Researcher: The target is an OB-fold domain-containing protein from Listeria, possibly just one domain of it: MNLFLDGGAFSLYEYIKGTVTDISPEYIVIETGHIGYQIITGNPFSFSSLEGKETKVYLYQHVREDNISLFGFQTSEERYLFKKIAWRVWNWTEKCIGDYCCG

The starting binder is a nanobody, numbered sequentially along its chain: QVQLVESGGGLVQAGGSLRLSCAASGSIDNLDEEGWYRQAPGKQRELVAAIIMGIMELYADSVKGRFTLSRDNAKNTVYLQMNSLKPEDTAVYYCNVYEGEDYWGQGTQVTVSS

Structure prediction before any mutation:
């Protein structure tokens, strides 16, 4: 069980399942329970054929001092890769990456 | 085989602004990370700002609210807009991309006078 980026809190949201009601260049909107959730995704256009249809999107919640964002992924594997890369970048150190990792 | 060329560094007074550019050559369609790191004299290279898989921006605490990443996909170029510069920001700034391995530019010097 890993802590990523947000100070030791686990994400409350595994996925959202709802209707794609809007597609913008940076995000999509999924409506469920009469609430539209803005979900940031790297490929909003991949949802073009799904507008108006029920869709399942895996979530990563990112909390900042003045912002809460939801990032969305089509598969849990893609989200897992995203979490690994984010952790690598946040914990980046010259000593443990590449040929110069000298303990 | 990616080559990265940084530009936009220089000397600026405290409170001033600079915009760094990183132009990438080669085919980079599946980047895991792209960003900026810096190294001050006598210190280790540290994260400044990065974009994770094209969707999430991370900033070091020391630069939040002052530095902004942006990307021009047509030019395959990443920018770092640096505002409200402080003498502590003085360093060599390195562009980096990661796709299974790291690629680094040669660096551009930023010097902030008090």
């Amino acid at each position: 069980m890993n802590l990523f980026l947000d100070g030791g809190a686990f994400s409350l949201y595994e996925y959202i399942k709802g209707t794609v009601t809007d597609i913008s260049p940076e995000y999509i909107v999924i409506e469920t329970g009469h609430i539209g959730y803005q979900i940031i995704t790297g490929n909003p256009f991949s949802f073009s054929s799904l507008e108006g249809k029920e869709t399942k999107v895996y979530l990563y919640q990112h909390v900042r001092e003045d912002n809460i964002s939801l990032f969305g992924f089509q598969t849990s594997e893609e989200r897992y890769l995203f979490k690994k890369i984010a952790w690598r970048v946040w914990n980046w150190t010259e000593k443990c990456i590449g040929d110069y990792c000298c303990g | 085989q990616v080559q990265l060329v940084e530009s936009g560094g220089g000397l600026v007074q405290a409170g001033g602004s600079l915009r760094l550019s990183c132009a990438a050559s080669g085919s980079i369609d599946n980047l895991d990370e792209e960003g900026w790191y810096r190294q001050a004299p006598g210190k280790q290279r540290e994260l400044v700002a990065a974009i994770i898989m094209g969707i999430m921006e991370l900033y070091a605490d020391s630069v939040k609210g002052r530095f902004t990443l942006s990307r021009d996909n047509a030019k395959n170029t990443v920018y770092l807009q640096m505002n409200s510069l402080k003498p502590e920001d003085t360093a060599v700034y390195y562009c980096n991309v990661y796709e299974g391995e790291d690629y680094w530019g040669q660096g551009t010097q930023v010097t902030v006078s008090s």

How does it sit?

Modeller: Every structure and outcome here is computed, and none is measured. The binder's CDR2 covers a hydrophobic patch: Ile52 lies against the target's helical Phe82, Ile85, Ala86 and Val89, while Ile55 and Met56 reach strand residues including target Phe71. In CDR3, Tyr98 and Asp102 meet target Arg88, and the framework rests on target Trp92. We'll call the best design so far the parent.

Researcher: Claim: M56V/E57Y/Y98D is predicted to bind better than the parent. Agree or disagree?

Modeller: Disagree; it is predicted to bind far worse, with no reliable pose. Binder Met56 lies against target Tyr60, His62, Phe71 and Phe82, and Tyr98 against target Ile85 and Arg88, whereas Glu57 only grazes target Arg64. Shortening two packing side chains probably removes too much support.

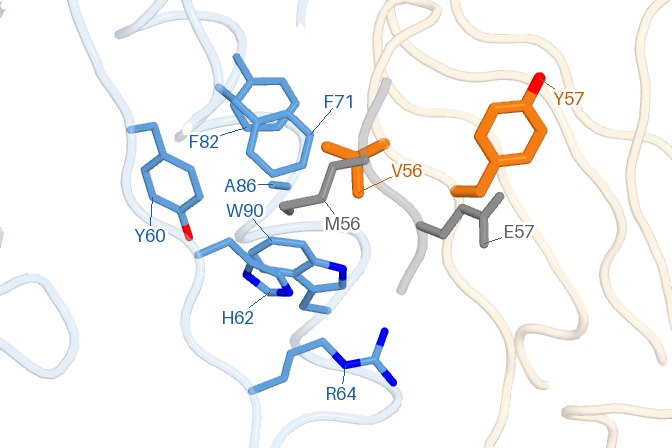
M56V/E57Y near target His62, Arg64, Phe71 and Phe82, with old side chains gray, new ones orange and target residues blue. These views use one predicted model apiece and draw its polar contacts as dashes; the text counts only contacts that most of the models share.

Researcher: My colleague expects D32E/I52L to bind more poorly than the parent. Is that so?

Modeller: Yes, the prediction agrees. Glu32 in CDR1 still touches target Ile85, Leu52 keeps isoleucine's partners, and binder Glu33 even gains a salt bridge to target Arg88. The contacts don't explain the decline.

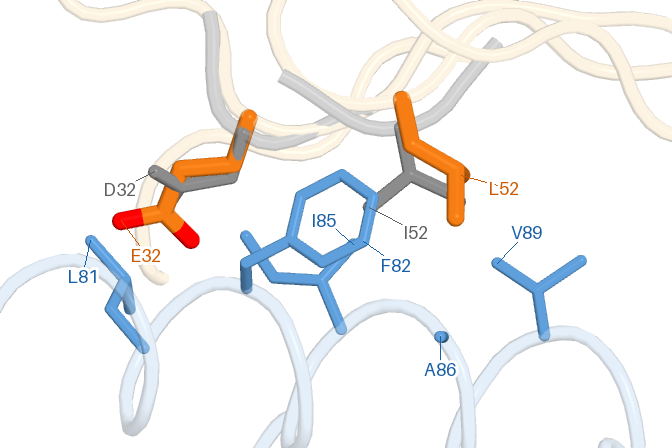
I52L/D32E beside target Phe82, Ile85, Ala86 and Val89.

Researcher: Can I52F/Y98I out-bind the parent?

Modeller: No, it is predicted to fall far short, and no convincing complex forms. A ring at binder position 52 may crowd the target helix, while Ile98 lacks the reach of tyrosine toward target Arg88. Either could be responsible.

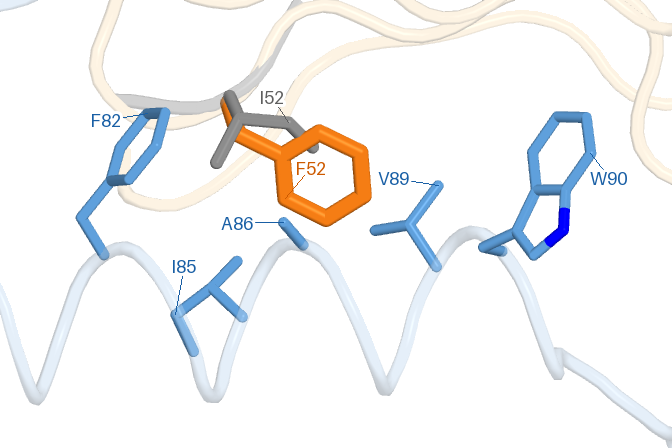
I52F laid onto the parent's pose, near target Phe82, Ile85 and Val89.

Researcher: Does D32V/E57Y/D102Y enhance binding?

Modeller: No, it reduces predicted binding. The binder's Val32 keeps target Ile85, and Tyr57 finds no lasting partner. Its Tyr102 packs and hydrogen-bonds with target Arg88, but the salt bridge is gone, and a neutral ring may be a poor substitute for that charge.

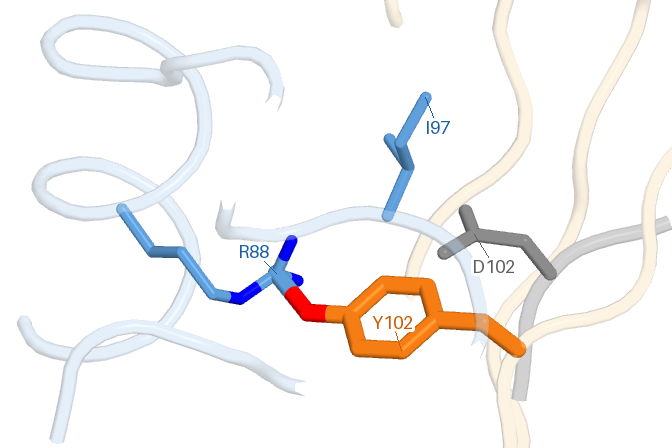
D102Y near target Arg88 and Ile97.

Researcher: Suppose D32E/I55G/Y98F were introduced. What would happen?

Modeller: Predicted binding weakens greatly, and the pose becomes uncertain. Binder Ile55 nestles among target Gly42, Phe71, Phe73 and Phe82, and glycine has no side chain to fill that space. That seems more disruptive than lengthening Asp32 or removing Tyr98's hydroxyl, though the edits aren't separated.

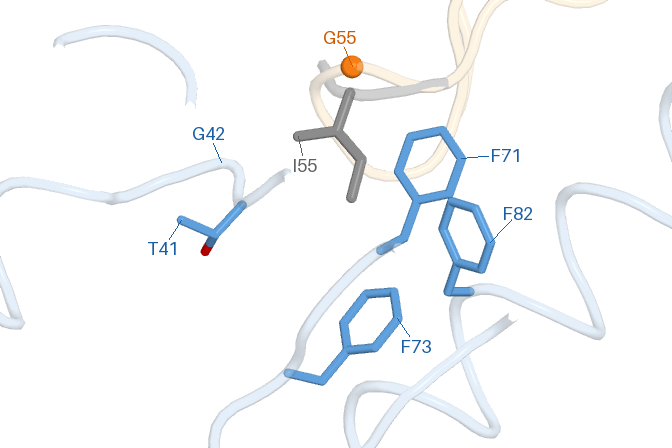
I55G laid onto the parent's pose, near target Phe71, Phe73 and Phe82.

Researcher: Is M56S/D102F tolerated without loss of affinity?

Modeller: No, much predicted affinity is lost, along with any dependable pose. Ser56 is short and polar for the aromatic target surface that methionine covers, and Phe102 cannot form a salt bridge with target Arg88. Both plausibly hurt.

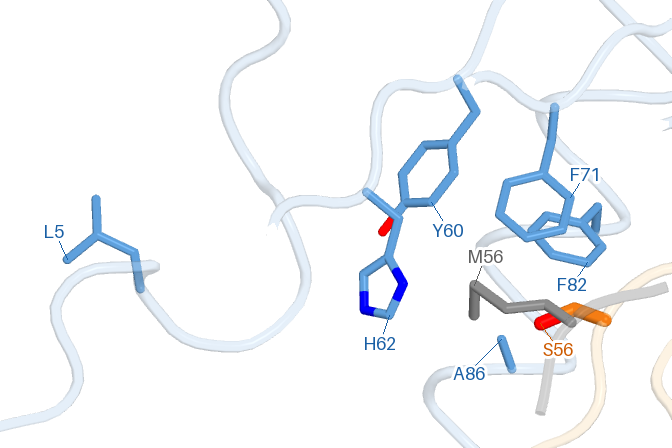
M56S near target Tyr60, His62, Phe71 and Phe82.

Researcher: I claim D32S/I52N/D102R comes out ahead of the parent. Do you agree?

Modeller: I disagree; it is computed to bind far worse and finds no clear placement. Besides shrinking binder Asp32, it puts a polar amide against the target's hydrophobic helix face and a positive charge beside target Arg88, which probably repels it.

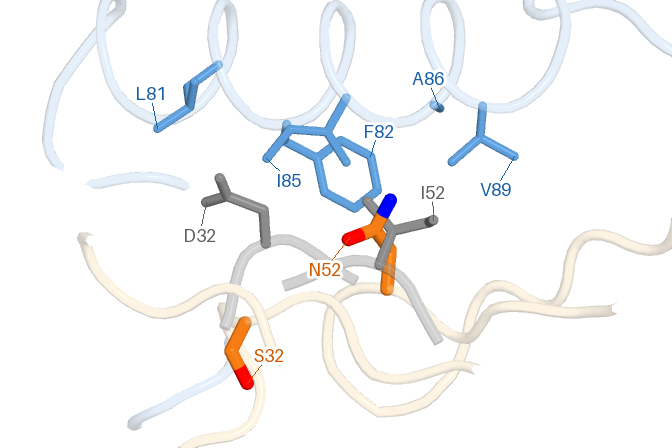
I52N/D32S beside target Phe82, Ile85 and Val89.

Researcher: Is my colleague right to expect poorer binding from I52L/L58Q?

Modeller: Yes, it is predicted to be weaker. Binder Leu52 loses target Phe82, and Gln58 in CDR2 only brushes target Val89 and Trp90, where leucine rests on Val89. Both I52L candidates decline, hinting that branching close to the backbone suits position 52.

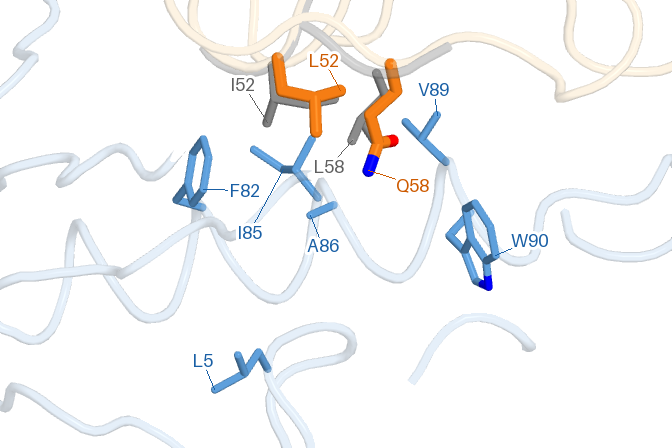
I52L/L58Q near target Phe82, Val89 and Trp90.

Researcher: Could D32I/I52F/L58I beat the parent?

Modeller: No, it trails far behind in the prediction, without a credible pose. The binder's contacts with target Ile85 and Val89 are reshaped at positions 32 and 58, but Phe52 is shared with an earlier large drop, strengthening the suspicion of crowding.

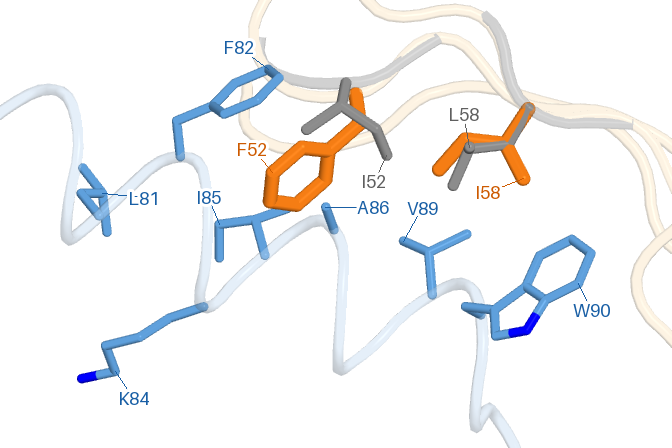
I52F/L58I laid onto the parent's pose, near target Ile85, Val89 and Trp90.

Researcher: Does D32L/I55N/E57Y strengthen binding?

Modeller: No, modelled binding weakens, and the binder shifts. Its Leu32 retains target Ile85 and Tyr57 has no stable contact. Asn55 keeps target Gly42 but loses Phe71, Phe73 and Phe82, suggesting that this aromatic cluster needs a nonpolar partner.

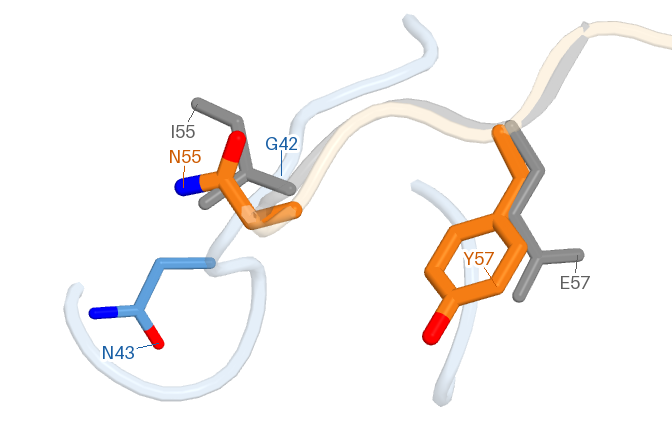
I55N/E57Y near target Gly42 and Asn43, with the parent laid onto the new pose.

Researcher: What would D32K/I52S/E57R do?

Modeller: It would probably weaken binding severely; no pose is trustworthy. Two peripheral binder charges reverse, and Arg57 might repel target Arg64. Ser52 also withdraws hydrophobic bulk from the target helix, which I suspect matters more.

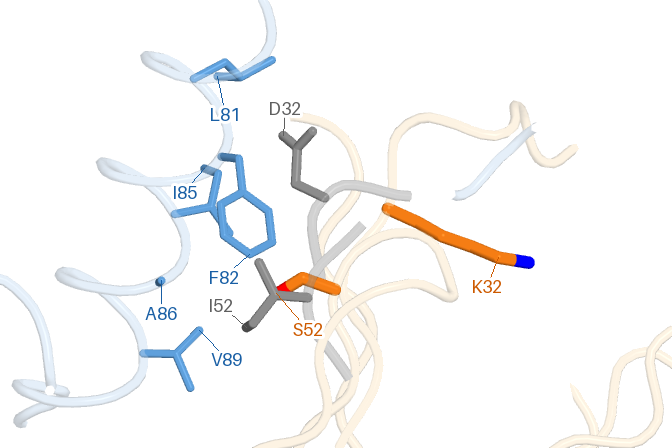
I52S/D32K laid onto the parent's pose, near target Phe82, Ile85 and Val89.

Researcher: Is D32K/I55M tolerated?

Modeller: Yes, and predicted affinity even improves, so this becomes the parent. Binder Lys32 keeps target Ile85, adds Leu81 and forms a salt bridge with target Asp99. Binder Met55 keeps isoleucine's partners and also reaches target Thr41, as a longer, flexible, nonpolar chain can. Either edit, or both, may supply the gain.

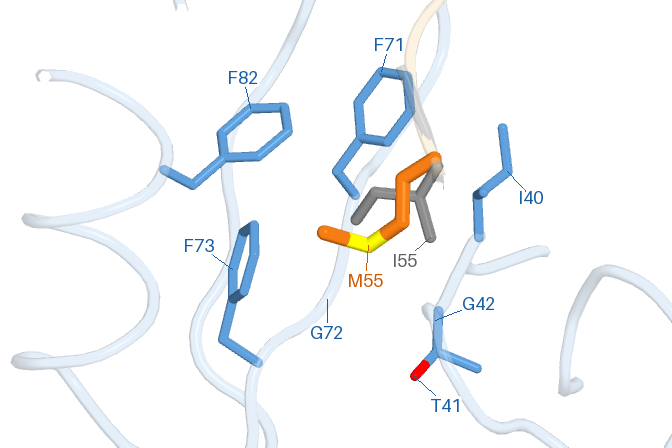
I55M among target Thr41, Gly42, Phe71, Phe73 and Phe82.

Researcher: Claim: E33S/I52V/E57I is a better predicted binder than this new parent. Agree?

Modeller: Disagree; it's predicted to be about equal, so the parent stays. Binder Val52 keeps all of isoleucine's helix contacts and shares its branching. Ser33 only skims target Ile85 and Val89, and Ile57 has no regular partner, so neither glutamate appears essential.

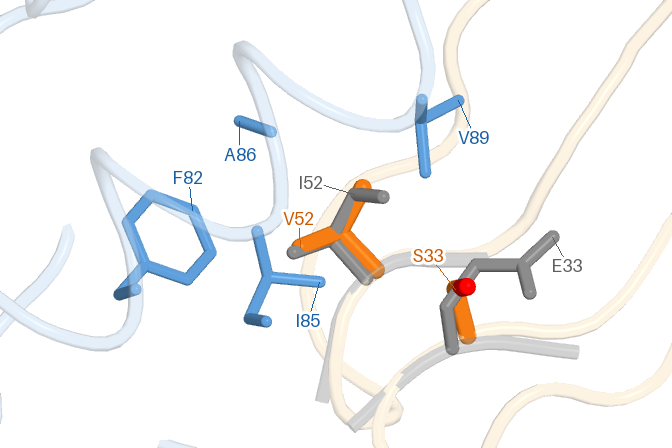
I52V/E33S beside target Phe82, Ile85, Ala86 and Val89.

Researcher: My colleague thinks I52W/Y59M/Y98N should bind less well. Your opinion?

Modeller: The prediction agrees, by a wide margin, and yields no settled pose. Trp52 is probably too bulky for the target helix. In this parent, binder Tyr98 also hydrogen-bonds to target Gly98 and Asp99, which asparagine may not reach. Binder Tyr59 has only a glancing contact with target Trp90 to lose.

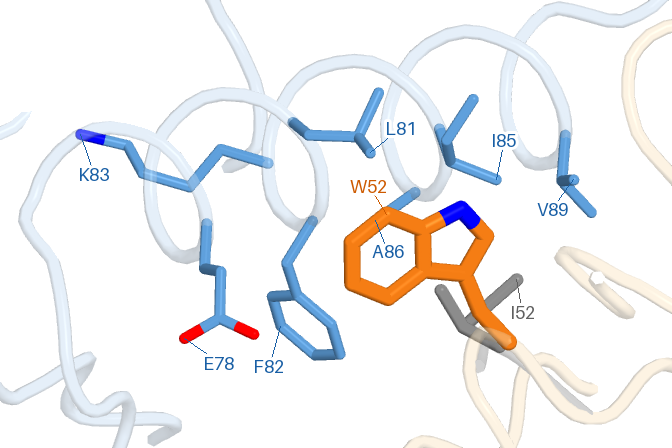
I52W laid onto the parent's pose, near target Phe82, Ile85 and Val89.

Researcher: Can I52V/L58E out-bind the parent?

Modeller: No, the prediction is a tie, and the parent stays. Binder Val52 again holds the helix. Glu58 retains packing on target Val89 and Trp90, adding hydrogen bonds to His62 and Trp90 and a salt bridge to Arg64. However, binder Arg45 loses target Trp92 and Glu94, perhaps offsetting that.

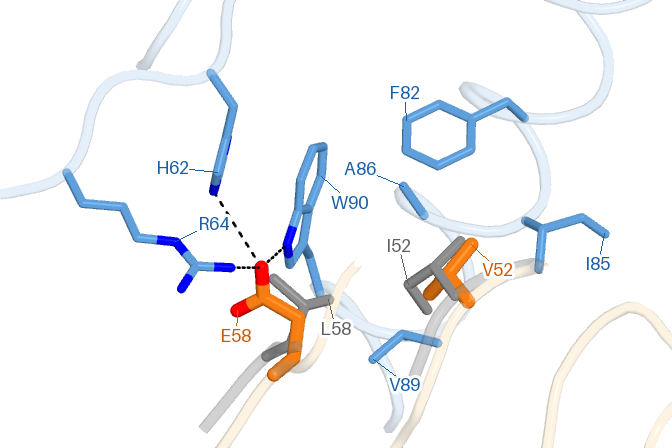
I52V/L58E near target His62, Arg64, Val89 and Trp90.

Researcher: Does K32Y/E33S/L58E enhance binding?

Modeller: Yes, predicted binding improves, and all three edits carry forward. Binder Tyr32 lies on target Leu81 and Ile85 without lysine's salt bridge, while Ser33 makes only faint contact. Glu58 again bonds with target His62, Arg64 and Trp90, and now binder Arg45 keeps its hold and Glu57's backbone hydrogen-bonds to target Arg64. Since E33S and L58E each appear in a tie, the gain may depend on Tyr32 or on the combination.

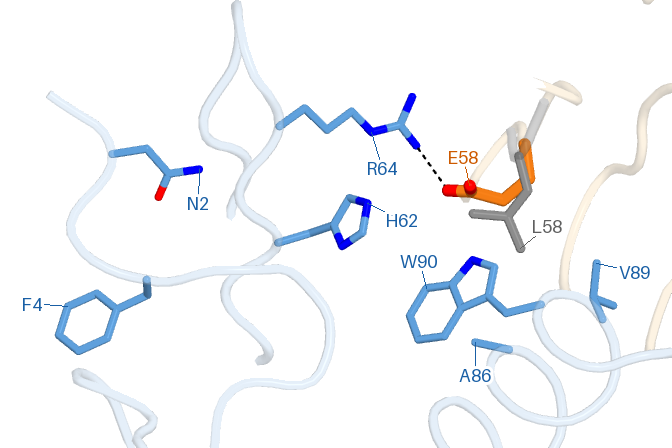
L58E near target His62, Arg64 and Trp90.

Researcher: Suppose Y32F/S33G went into that parent?

Modeller: Binding is expected to weaken. Binder Phe32 loses target Leu81 and hardly reaches Ile85, and Gly33 loses touch with the target. Glycine may loosen CDR1, or the tyrosine hydroxyl may help position the ring.

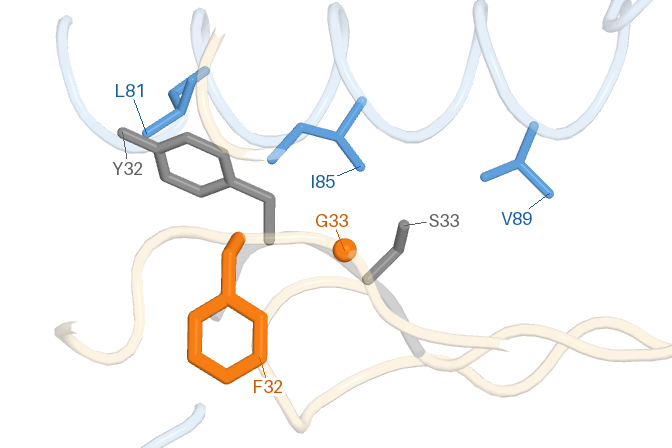
Y32F/S33G near target Leu81, Ile85 and Val89.

Researcher: Is S33N/Y98L/D102A tolerated without loss of affinity?

Modeller: No, predicted affinity drops sharply. Binder Asn33 and Leu98 both touch target Ile85, but Leu98 loses the packing on target Arg88 and Ala102 loses the salt bridge. Abandoning that arginine is the likeliest cause.

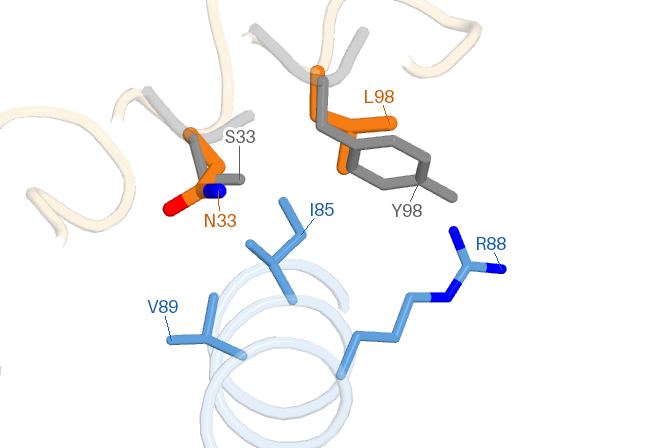
Y98L/S33N near target Ile85, Arg88 and Val89.

Researcher: Which design is best overall, and what does this target want?

Modeller: The best carries D32Y/E33S/I55M/L58E relative to the start. It is predicted to bind far better, with a confidently modelled interface: QVQLVESGGGLVQAGGSLRLSCAASGSIDNLYSEGWYRQAPGKQRELVAAIIMGMMEEYADSVKGRFTLSRDNAKNTVYLQMNSLKPEDTAVYYCNVYEGEDYWGQGTQVTVSS

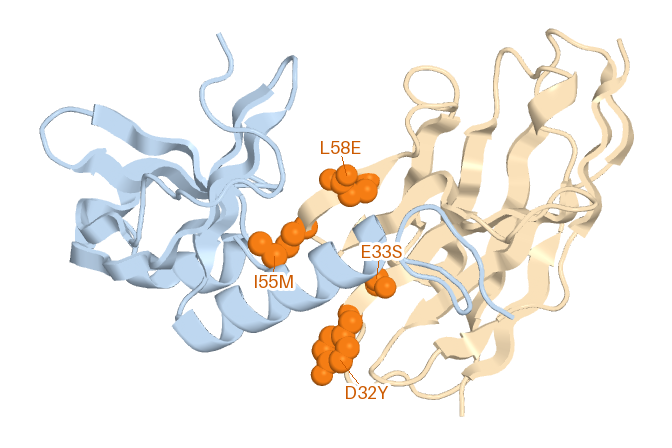
The final complex, with the target pale blue, the binder pale orange and side chains differing from the start as orange spheres.

Modeller: The predictions favor a hydrophobic CDR2 with polar bonds at its edge, though edits always come in groups, so single-position preferences are inferences. Binder position 52 suits isoleucine or valine against target Phe82, Ile85, Ala86 and Val89; candidates with leucine, aromatics or polar residues there fare worse. Methionines at binder positions 55 and 56 suit the aromatic surface around target Phe71 and Phe82, where short or polar replacements are disfavored.

At the edge, binder Glu58 complements target His62, Arg64 and Trp90, and binder Tyr32 covers target Leu81 and Ile85, with serine acceptable beside it. The predictions also favor keeping binder Tyr98 and Asp102 on target Arg88, and the framework's Tyr37, Arg45 and Trp104 stay on target Trp92 in the best design. Avoid crowding the helix, emptying the aromatic patch, or removing the negative charge opposite target Arg88.